# Fitting a helical minibinder to a bacterial HEPN domain-containing protein

This site poses a problem of mixed chemistry. On the helical face of a bacterial HEPN domain-containing protein, nonpolar cysteine, methionine and leucine side chains lie among histidines and charged groups. A binder has to cover the greasy surface while accommodating its polar neighbours, and here a 65-residue minibinder does so with two helices.

Target: MVAFHTQQCVEKCLKSLLEEFGIESGKTHNLLTLKAAVERKDPVDLDEDTLSLLNKLYIDSRYPGEFGLLPTGAPTVDEAREFALFAHETMRITTEILAGQGKPGR

Starting binder: SEKEIIEGLIKRTEDVKDRIFDVMDAIKDSLNPAKQRIYGYLSTMVSYLEISLNEFQEAKRELNQ

Backbone model:
């Protein structure tokens, strides 16, 4: 549950930034593709190994027997906590940029 | 402790939700189609945060038993 919500929140964050920057996102759910597009305008410090893992979890929610399954199955409590913290940080970065392009109070 | 971890997650989730609401409020009346799409994305993220918050609150209640 938390891992799927994390992927969706991170995807929406990156797409929000692309809208703000006027960059077309296309029809992808691939977080690494979206991050690369965002970084043409503003580098964002998002761990790419985590994004890659979230990509795999999204694919598995559609076709759980194919690709992208965690080798151990469902995330542990610690992994779920780390996903939640990653989503929170991504949303914090996104809202800062949307509010003032990294210069609050202007 | 596990209770402190969950309480911290609840607080952070509420804080992030408040930040998202502030941005939504700032753009809610925009006629710019990009801002309107951003508003929709933010609204969806709030929905997911509410679900997560409910799950964290339930986990907290089970720890108090």
């Amino acid at each position: 549950m938390v891992a799927f919500h994390t992927q969706q929140c991170v995807e929406k964050c990156l797409k929000s930034l692309l809208e703000e920057f006027g960059i077309e996102s296309g029809k992808t759910h691939n977080l690494l593709t979206l991050k690369a597009a965002v970084e043409r305008k503003d580098p964002v410090d998002l761990d790419e190994d985590t994004l890659s893992l979230l990509n795999k979890l999204y694919i598995d929610s559609r076709y759980p027997g194919e690709f992208g399954l965690l080798p151990t199955g469902a995330p542990t409590v610690d992994e779920a906590r780390e996903f939640a913290l990653f989503a929170h940080e991504t949303m914090r970065i996104t809202t800062e940029i949307l509010a003032g392009q990294g210069k609050p109070g202007r | 402790s596990e209770k402190e971890i969950i309480e911290g997650l609840i607080k952070r989730t509420e804080d992030v939700k408040d930040r998202i609401f502030d941005v939504m409020d700032a753009i809610k009346d925009s006629l710019n189609p990009a801002k309107q799409r951003i508003y929709g994305y933010l609204s969806t993220m709030v929905s997911y945060l509410e679900i997560s918050l409910n799950e964290f609150q339930e986990a907290k209640r089970e720890l108090n038993q």

All structures and effects on binding below are model predictions, not laboratory measurements. Residues belong to the binder unless identified as the target's. Each mutant is built on the running best, initially the starting binder.

## 1. Ala34Ser + Met45Phe + Phe56Tyr

Under these mutations, the interface is predicted to become weaker. Ser34 adds a hydrogen bond to target Glu19, and Tyr56 reaches target His88. However, Phe45 loses methionine's contact with target Cys9, and Val16 leaves target His88 and Met91. The rigid ring may fit poorly, but its effect is not isolated. The starting binder stays.

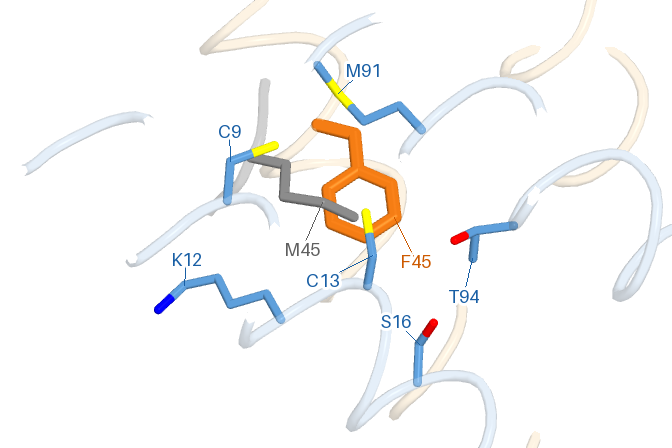
Met45Phe near target Cys9, Lys12, Cys13 and Met91, with the old side chain gray, the new one orange and target residues blue. The close-ups each come from a single predicted structure, whose polar contacts are dashed; some don't hold up in repeat predictions, and the text doesn't count them.

## 2. Met45Ile

Computed scoring places Met45Ile above the running best. Ile45, on the second helix, keeps methionine's contacts with target Cys9, Lys12, Cys13 and Met91, while Leu42 gains target Leu98. A compact, less flexible hydrocarbon plausibly settles more easily on this largely nonpolar patch. The mutation is carried forward.

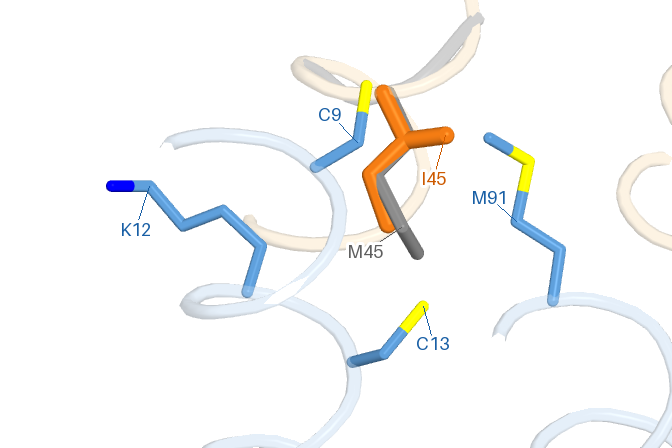
Met45Ile with target Cys9, Lys12, Cys13 and Met91.

## 3. Tyr41Glu + Ile45Leu + Tyr48Pro

With these mutations on the binder, predicted binding falls sharply. The model finds no reliable placement, so new contacts cannot be read. Tyr41 had covered target Lys12, Lys15 and Ser16, and Tyr48 target His5, Gln8 and Cys9. Losing both rings and putting proline inside a helix are plausible causes. The mutant is dropped.

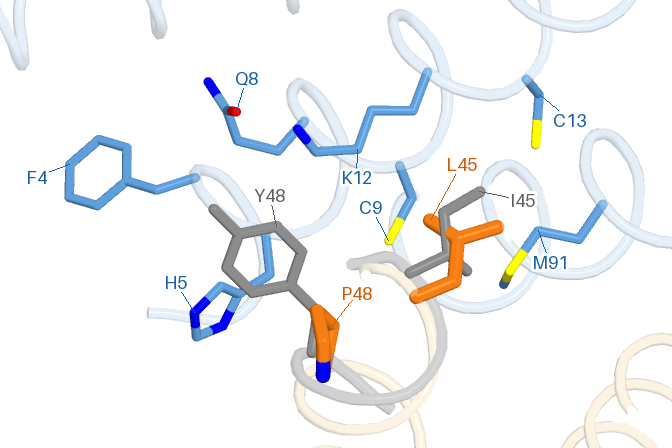
Ile45Leu and Tyr48Pro with target His5, Gln8, Cys9, Lys12, Cys13 and Met91.

## 4. Ile38Phe

Under Ile38Phe, the modelled interface becomes far weaker, and the binder's position is uncertain. Ile38 nestles among target Ser16, Glu19, Glu20 and Leu98. Phenylalanine is also hydrophobic, so size and shape are the likely problem: this hollow seems too tight for a ring. Ile38 stays.

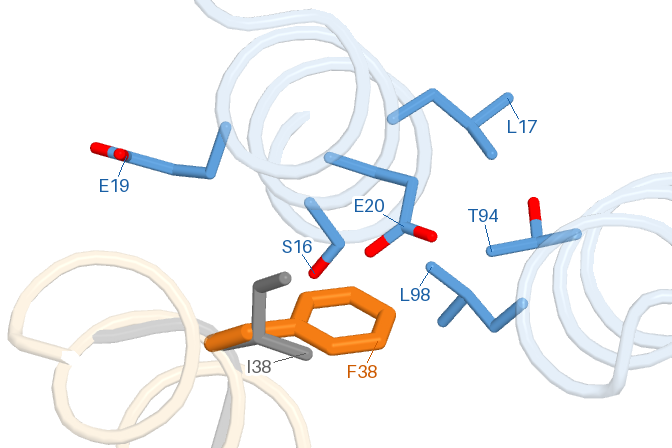
Ile38Phe overlaid on the earlier design's pose, with target Ser16, Glu19, Glu20 and Leu98.

## 5. Val16Ser

The prediction ranks Val16Ser above the running best. On the first helix, valine's contact with target Met91 gives way to a serine hydrogen bond with target His88, and Arg12 also meets that histidine. Pairing a hydroxyl with the imidazole seems to outweigh Arg19's lost hydrogen bonds to target Thr95 and the target Arg92 backbone. Ser16 is carried forward.

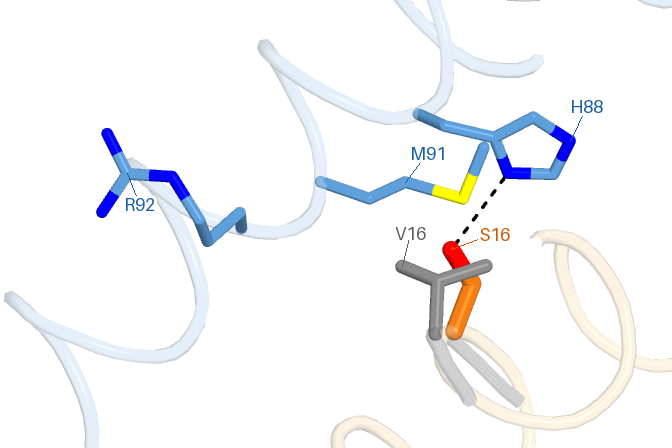
Val16Ser with target His88, Met91 and Arg92.

## 6. Ile20Ala

Ile20Ala on the binder leaves predicted binding flat. Isoleucine rests on target Met91, whereas alanine only grazes it and target Thr95. Ser16 now reaches that methionine and Arg19 forms a salt bridge with target Glu96, perhaps offsetting packing lost here and at Leu42 and Leu49. The running best is unchanged.

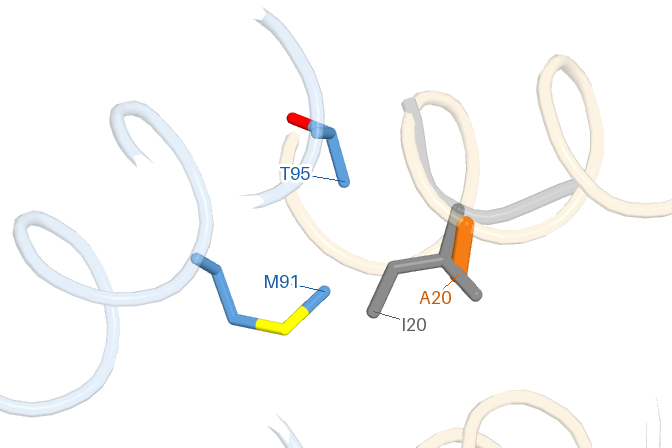
Ile20Ala with target Met91 and Thr95.

## 7. Ile20Ala + Thr44Asp + Phe56His

Under this set, the interface is expected to become stronger. Asp44 forms a salt bridge with target Lys12, which threonine hardly reached. His56 gives up phenylalanine's contact with target Val2 and only brushes target Met1. Elsewhere, Glu2 pairs with target Arg81. Ile20Ala alone was neutral, which points to the other mutations or the combination. All three are carried forward.

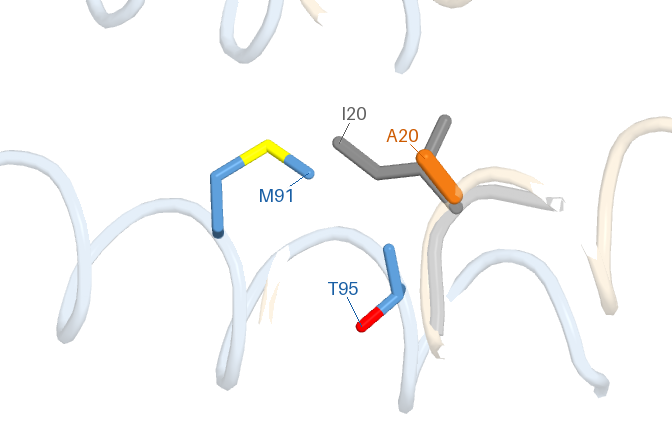
Ile20Ala with target Met91 and Thr95.

## 8. Arg12Lys + Tyr48Phe + Ser52Tyr

Computed scoring puts this mutant below the running best. Lys12 and Phe48 keep their predecessors' partners. Tyr52 leaves target Met1 to spread across target Val2, His5, Ala84 and His88 and hydrogen-bond with target Thr6, while Arg19 loses its salt bridge. The added contacts do not explain the decline, and the mutant is set aside.

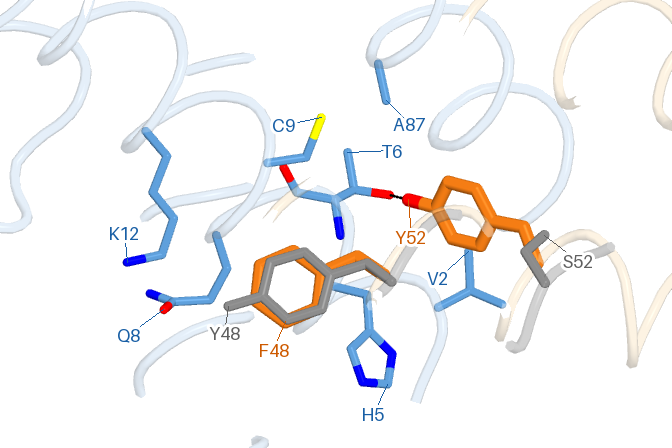
Tyr48Phe and Ser52Tyr with target Val2, His5, Thr6, Gln8, Cys9 and Lys12.

## 9. Ile5Arg + Thr13Arg + Tyr41Lys

These mutations send predicted binding far down, with no dependable docking geometry. Previously, Ile5 lay against target Arg81, Thr13 hydrogen-bonded to target His88, and Tyr41 covered target Lys12 and Lys15. Each becomes a long, positive side chain, so crowding or repulsion could contribute, though no single cause is established. None is kept.

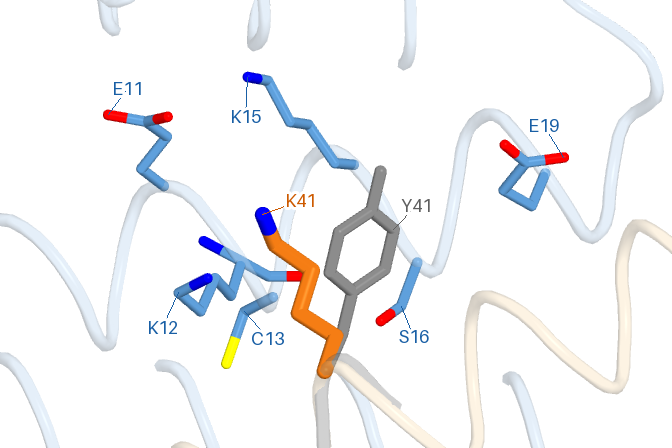
Tyr41Lys overlaid on the earlier design's pose, with target Lys12, Lys15, Ser16 and Glu19.

## 10. Asp44Thr

Under this reversion, the modelled interface becomes neither stronger nor weaker. Threonine still touches target Lys12 but cannot form the salt bridge. That bridge therefore seems insufficient to explain mutant 7's gain, leaving His56 or a combined effect as candidates, although the contacts offer no clear mechanism. Asp44 stays.

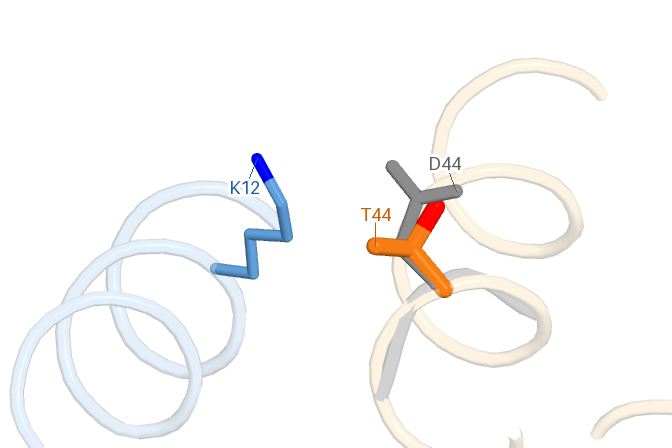
Asp44Thr with target Lys12.

## 11. Lys35Tyr

The prediction places Lys35Tyr level with the running best. A salt bridge to target Glu20 becomes a hydrogen bond to the same carboxylate. A positive charge appears unnecessary here, perhaps because water competes for the pairing. Lys35 is retained.

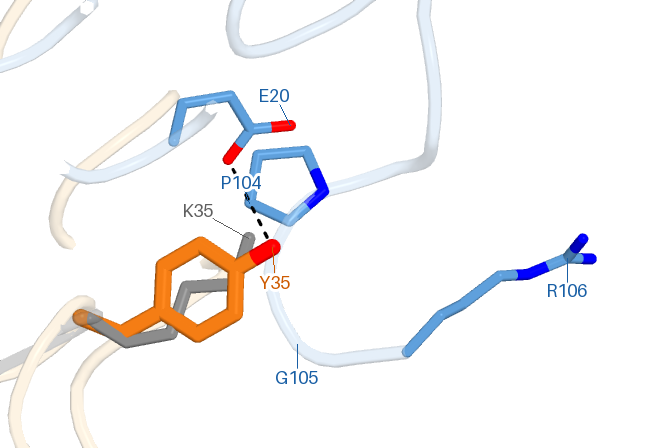
Lys35Tyr with target Glu20, Pro104, Gly105 and Arg106.

## 12. Arg12His + Ala34Ser + Tyr41Trp

With this trio on the binder, expected binding is flat. His12 keeps arginine's contacts with target Leu85 and His88, and Ser34 hydrogen-bonds to target Glu19. Trp41 covers tyrosine's old partners and extends to that glutamate. There seems to be room for a larger ring, but the set brings no net gain and is not adopted.

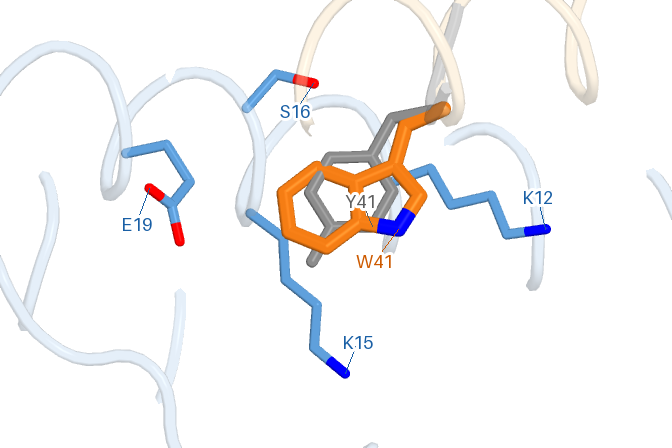
Tyr41Trp with target Lys12, Lys15, Ser16 and Glu19.

## 13. Leu9Trp

Under Leu9Trp, the predicted interface is about as strong as before. The indole keeps target Arg81 and Leu85 and adds target Ala84 and His88. Meanwhile, Ile5 leaves target Arg81 and Thr13 loses its hydrogen bond. The ring may simply displace its neighbours' interactions. Leu9 stays.

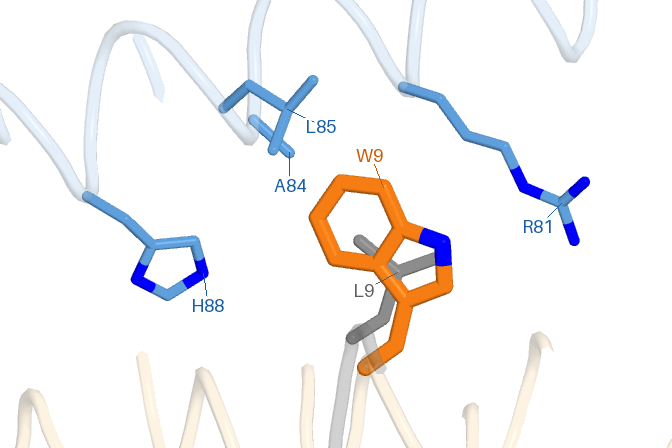
Leu9Trp with target Arg81, Ala84, Leu85 and His88.

## 14. Arg37Gln + Tyr41Phe + Tyr48Pro

Computed scoring places this mutant far below the running best. Phe41 preserves tyrosine's contacts, while Gln37 loses the salt bridge to target Glu19. Pro48 retains target His5 but abandons target Gln8, Cys9 and Lys12. Proline, which lacks the backbone NH a helix needs, is the leading suspect given mutant 3, though it is never tested alone. The set is discarded.

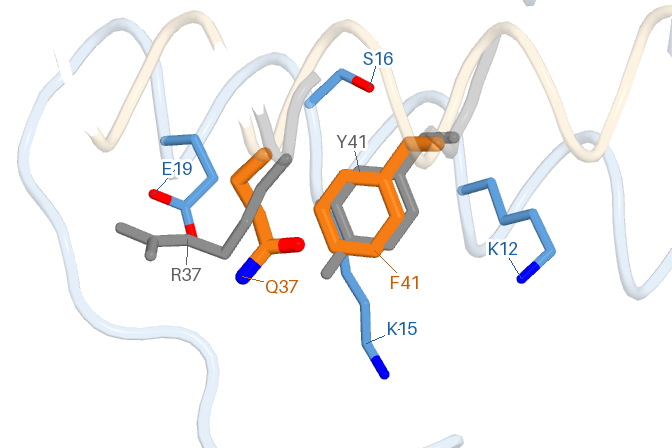
Tyr41Phe and Arg37Gln with target Lys12, Lys15, Ser16 and Glu19.

## 15. Ile5Phe + Ile45Val + Ile51Val

These mutations leave predicted binding level. Phe5 still lies against target Arg81, and Val51 loses steady contact with target His5. Val45 keeps target Cys9, Lys12 and Met91, consistent with this patch suiting a compact, branched side chain. The running best stands.

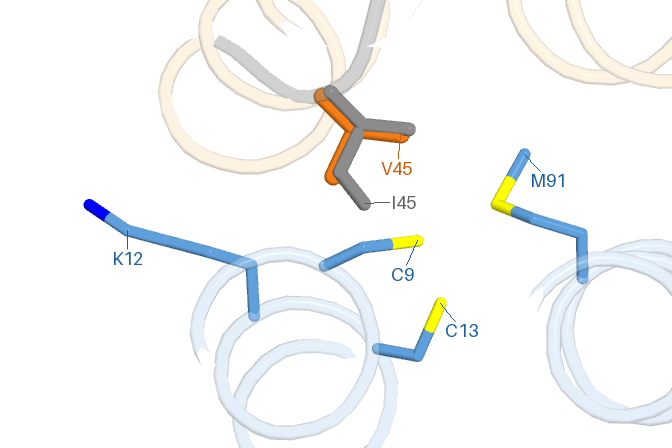
Ile45Val with target Cys9, Lys12, Cys13 and Met91.

## 16. Ala20Leu + Arg37His + Leu49Trp

Under this combination, the computed interface becomes weaker. Leu20 regains target Met91, and His37 replaces the salt bridge to target Glu19 with a hydrogen bond. Trp49 reaches much farther than leucine, touching target Cys9, Ala84, Ala87 and Met91, among others. Glu2 and Leu9 lose target Arg81, and Thr13 its hydrogen bond, suggesting that added bulk shifts the first helix. Nothing is carried forward.

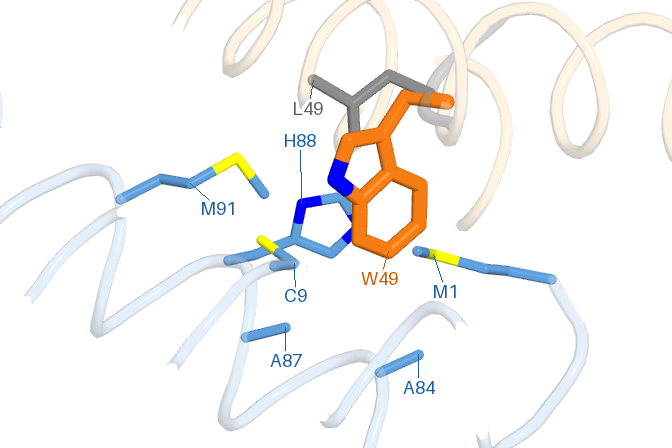
Leu49Trp with target Met1, Cys9, Ala84, Ala87, His88 and Met91.

## 17. Leu9Ala + Lys35Gln + Tyr41Arg

The model ranks this mutant level with the running best. Ala9 and Gln35 make no lasting target contact. Arg41 packs against target Lys15 and Ser16 despite bringing its charge close to target Lys12 and Lys15. The contacts do not explain this tolerance, but it argues against blaming mutant 9 on charge at position 41 alone. The running best is kept.

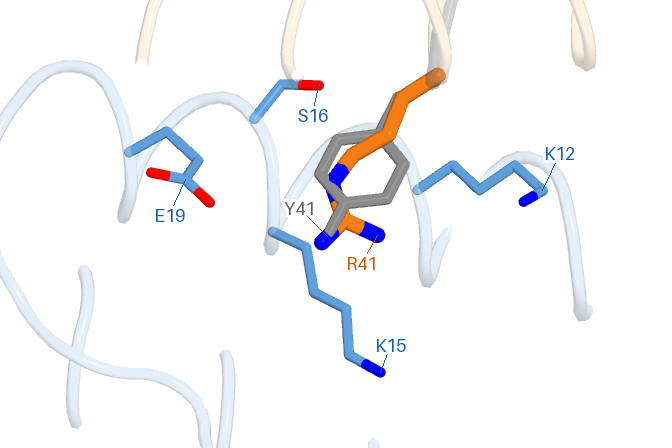
Tyr41Arg with target Lys12, Lys15, Ser16 and Glu19.

## 18. Glu2Ile + Thr13Phe + Arg19Phe

With these mutations on the binder, predicted binding drops steeply. Ile2 loses the salt bridge to target Arg81, and Phe19 the one to target Glu96. Phe13 exchanges the hydrogen bond with target His88 for packing on target Ala84. Mutant 17 tolerated losing both Glu2's bridge and Thr13's bond, so bulk at position 13 is a plausible cause. The mutant is dropped.

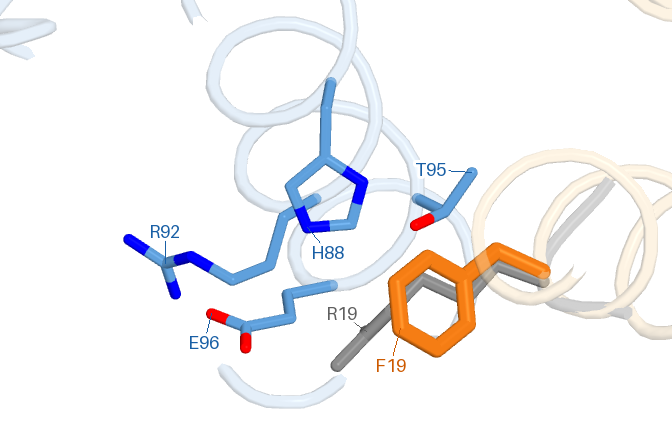
Arg19Phe with target His88, Arg92, Thr95 and Glu96.

## 19. Arg19Phe

Under Arg19Phe alone, the interface is predicted to become neither stronger nor weaker. The ring packs against target Arg92 and Thr95 as arginine did, and the bridge to target Glu96 appears dispensable. Mutant 18's decline therefore probably involves position 13 or 2. Arg19 stays.

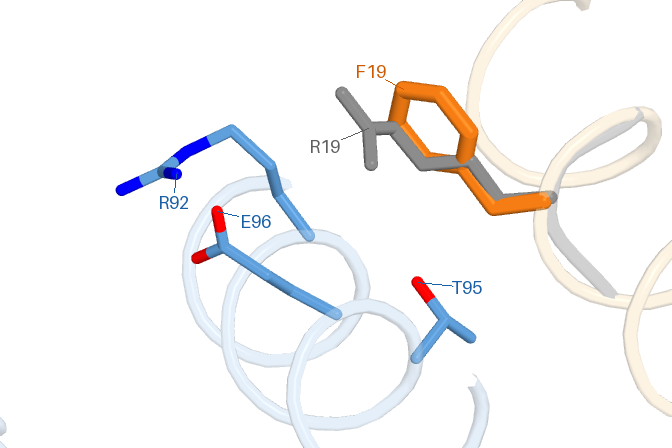
Arg19Phe with target Arg92, Thr95 and Glu96.

## The best design

Mutant 7 is the overall best, carrying Val16Ser + Ile20Ala + Thr44Asp + Met45Ile + Phe56His. Its interface is modelled with confidence, and its predicted binding is far better than the starting binder's.

Final binder: SEKEIIEGLIKRTEDSKDRAFDVMDAIKDSLNPAKQRIYGYLSDIVSYLEISLNEHQEAKRELNQ

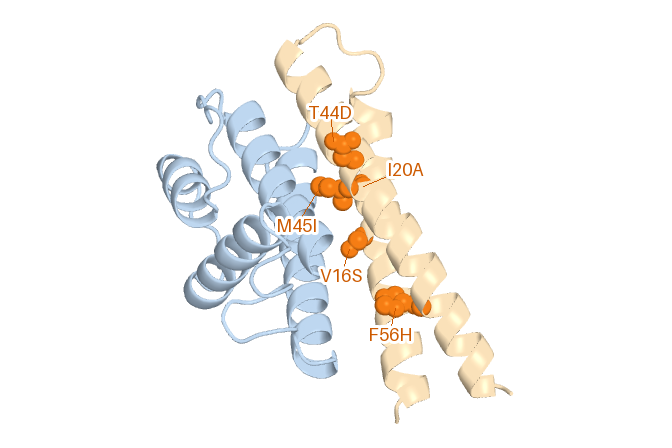
The whole final complex, with the target pale blue, the binder pale orange and side chains that differ from the start as orange spheres.

## What this target wants

The predictions favor a close fit over added bulk. On the second helix, they favor isoleucine at 38, between target Ser16, Glu19, Glu20 and Leu98, and a compact, branched hydrocarbon at 45, against target Cys9, Lys12 and Met91. Tyr48 covers the target surface from His5 to Lys12, and Tyr41 continues to target Ser16, although tryptophan and arginine are accepted at 41 within combinations.

On the first helix, the predictions favor small hydroxyl side chains facing target His88. Serine at 16 has direct support, while the case for threonine at 13 is indirect. Positions 9, 19, 20, 35 and 44 are more permissive, and the salt bridges at 19, 35 and 44 can each be replaced without a clear predicted cost. His56 accompanies a gain that its contacts do not explain.

The clearest thing to avoid is phenylalanine at 38. On evidence from combined mutations only, the predictions also disfavor proline at 48 and large side chains at 13, and more tentatively aromatic rings at 45, 49 and 52.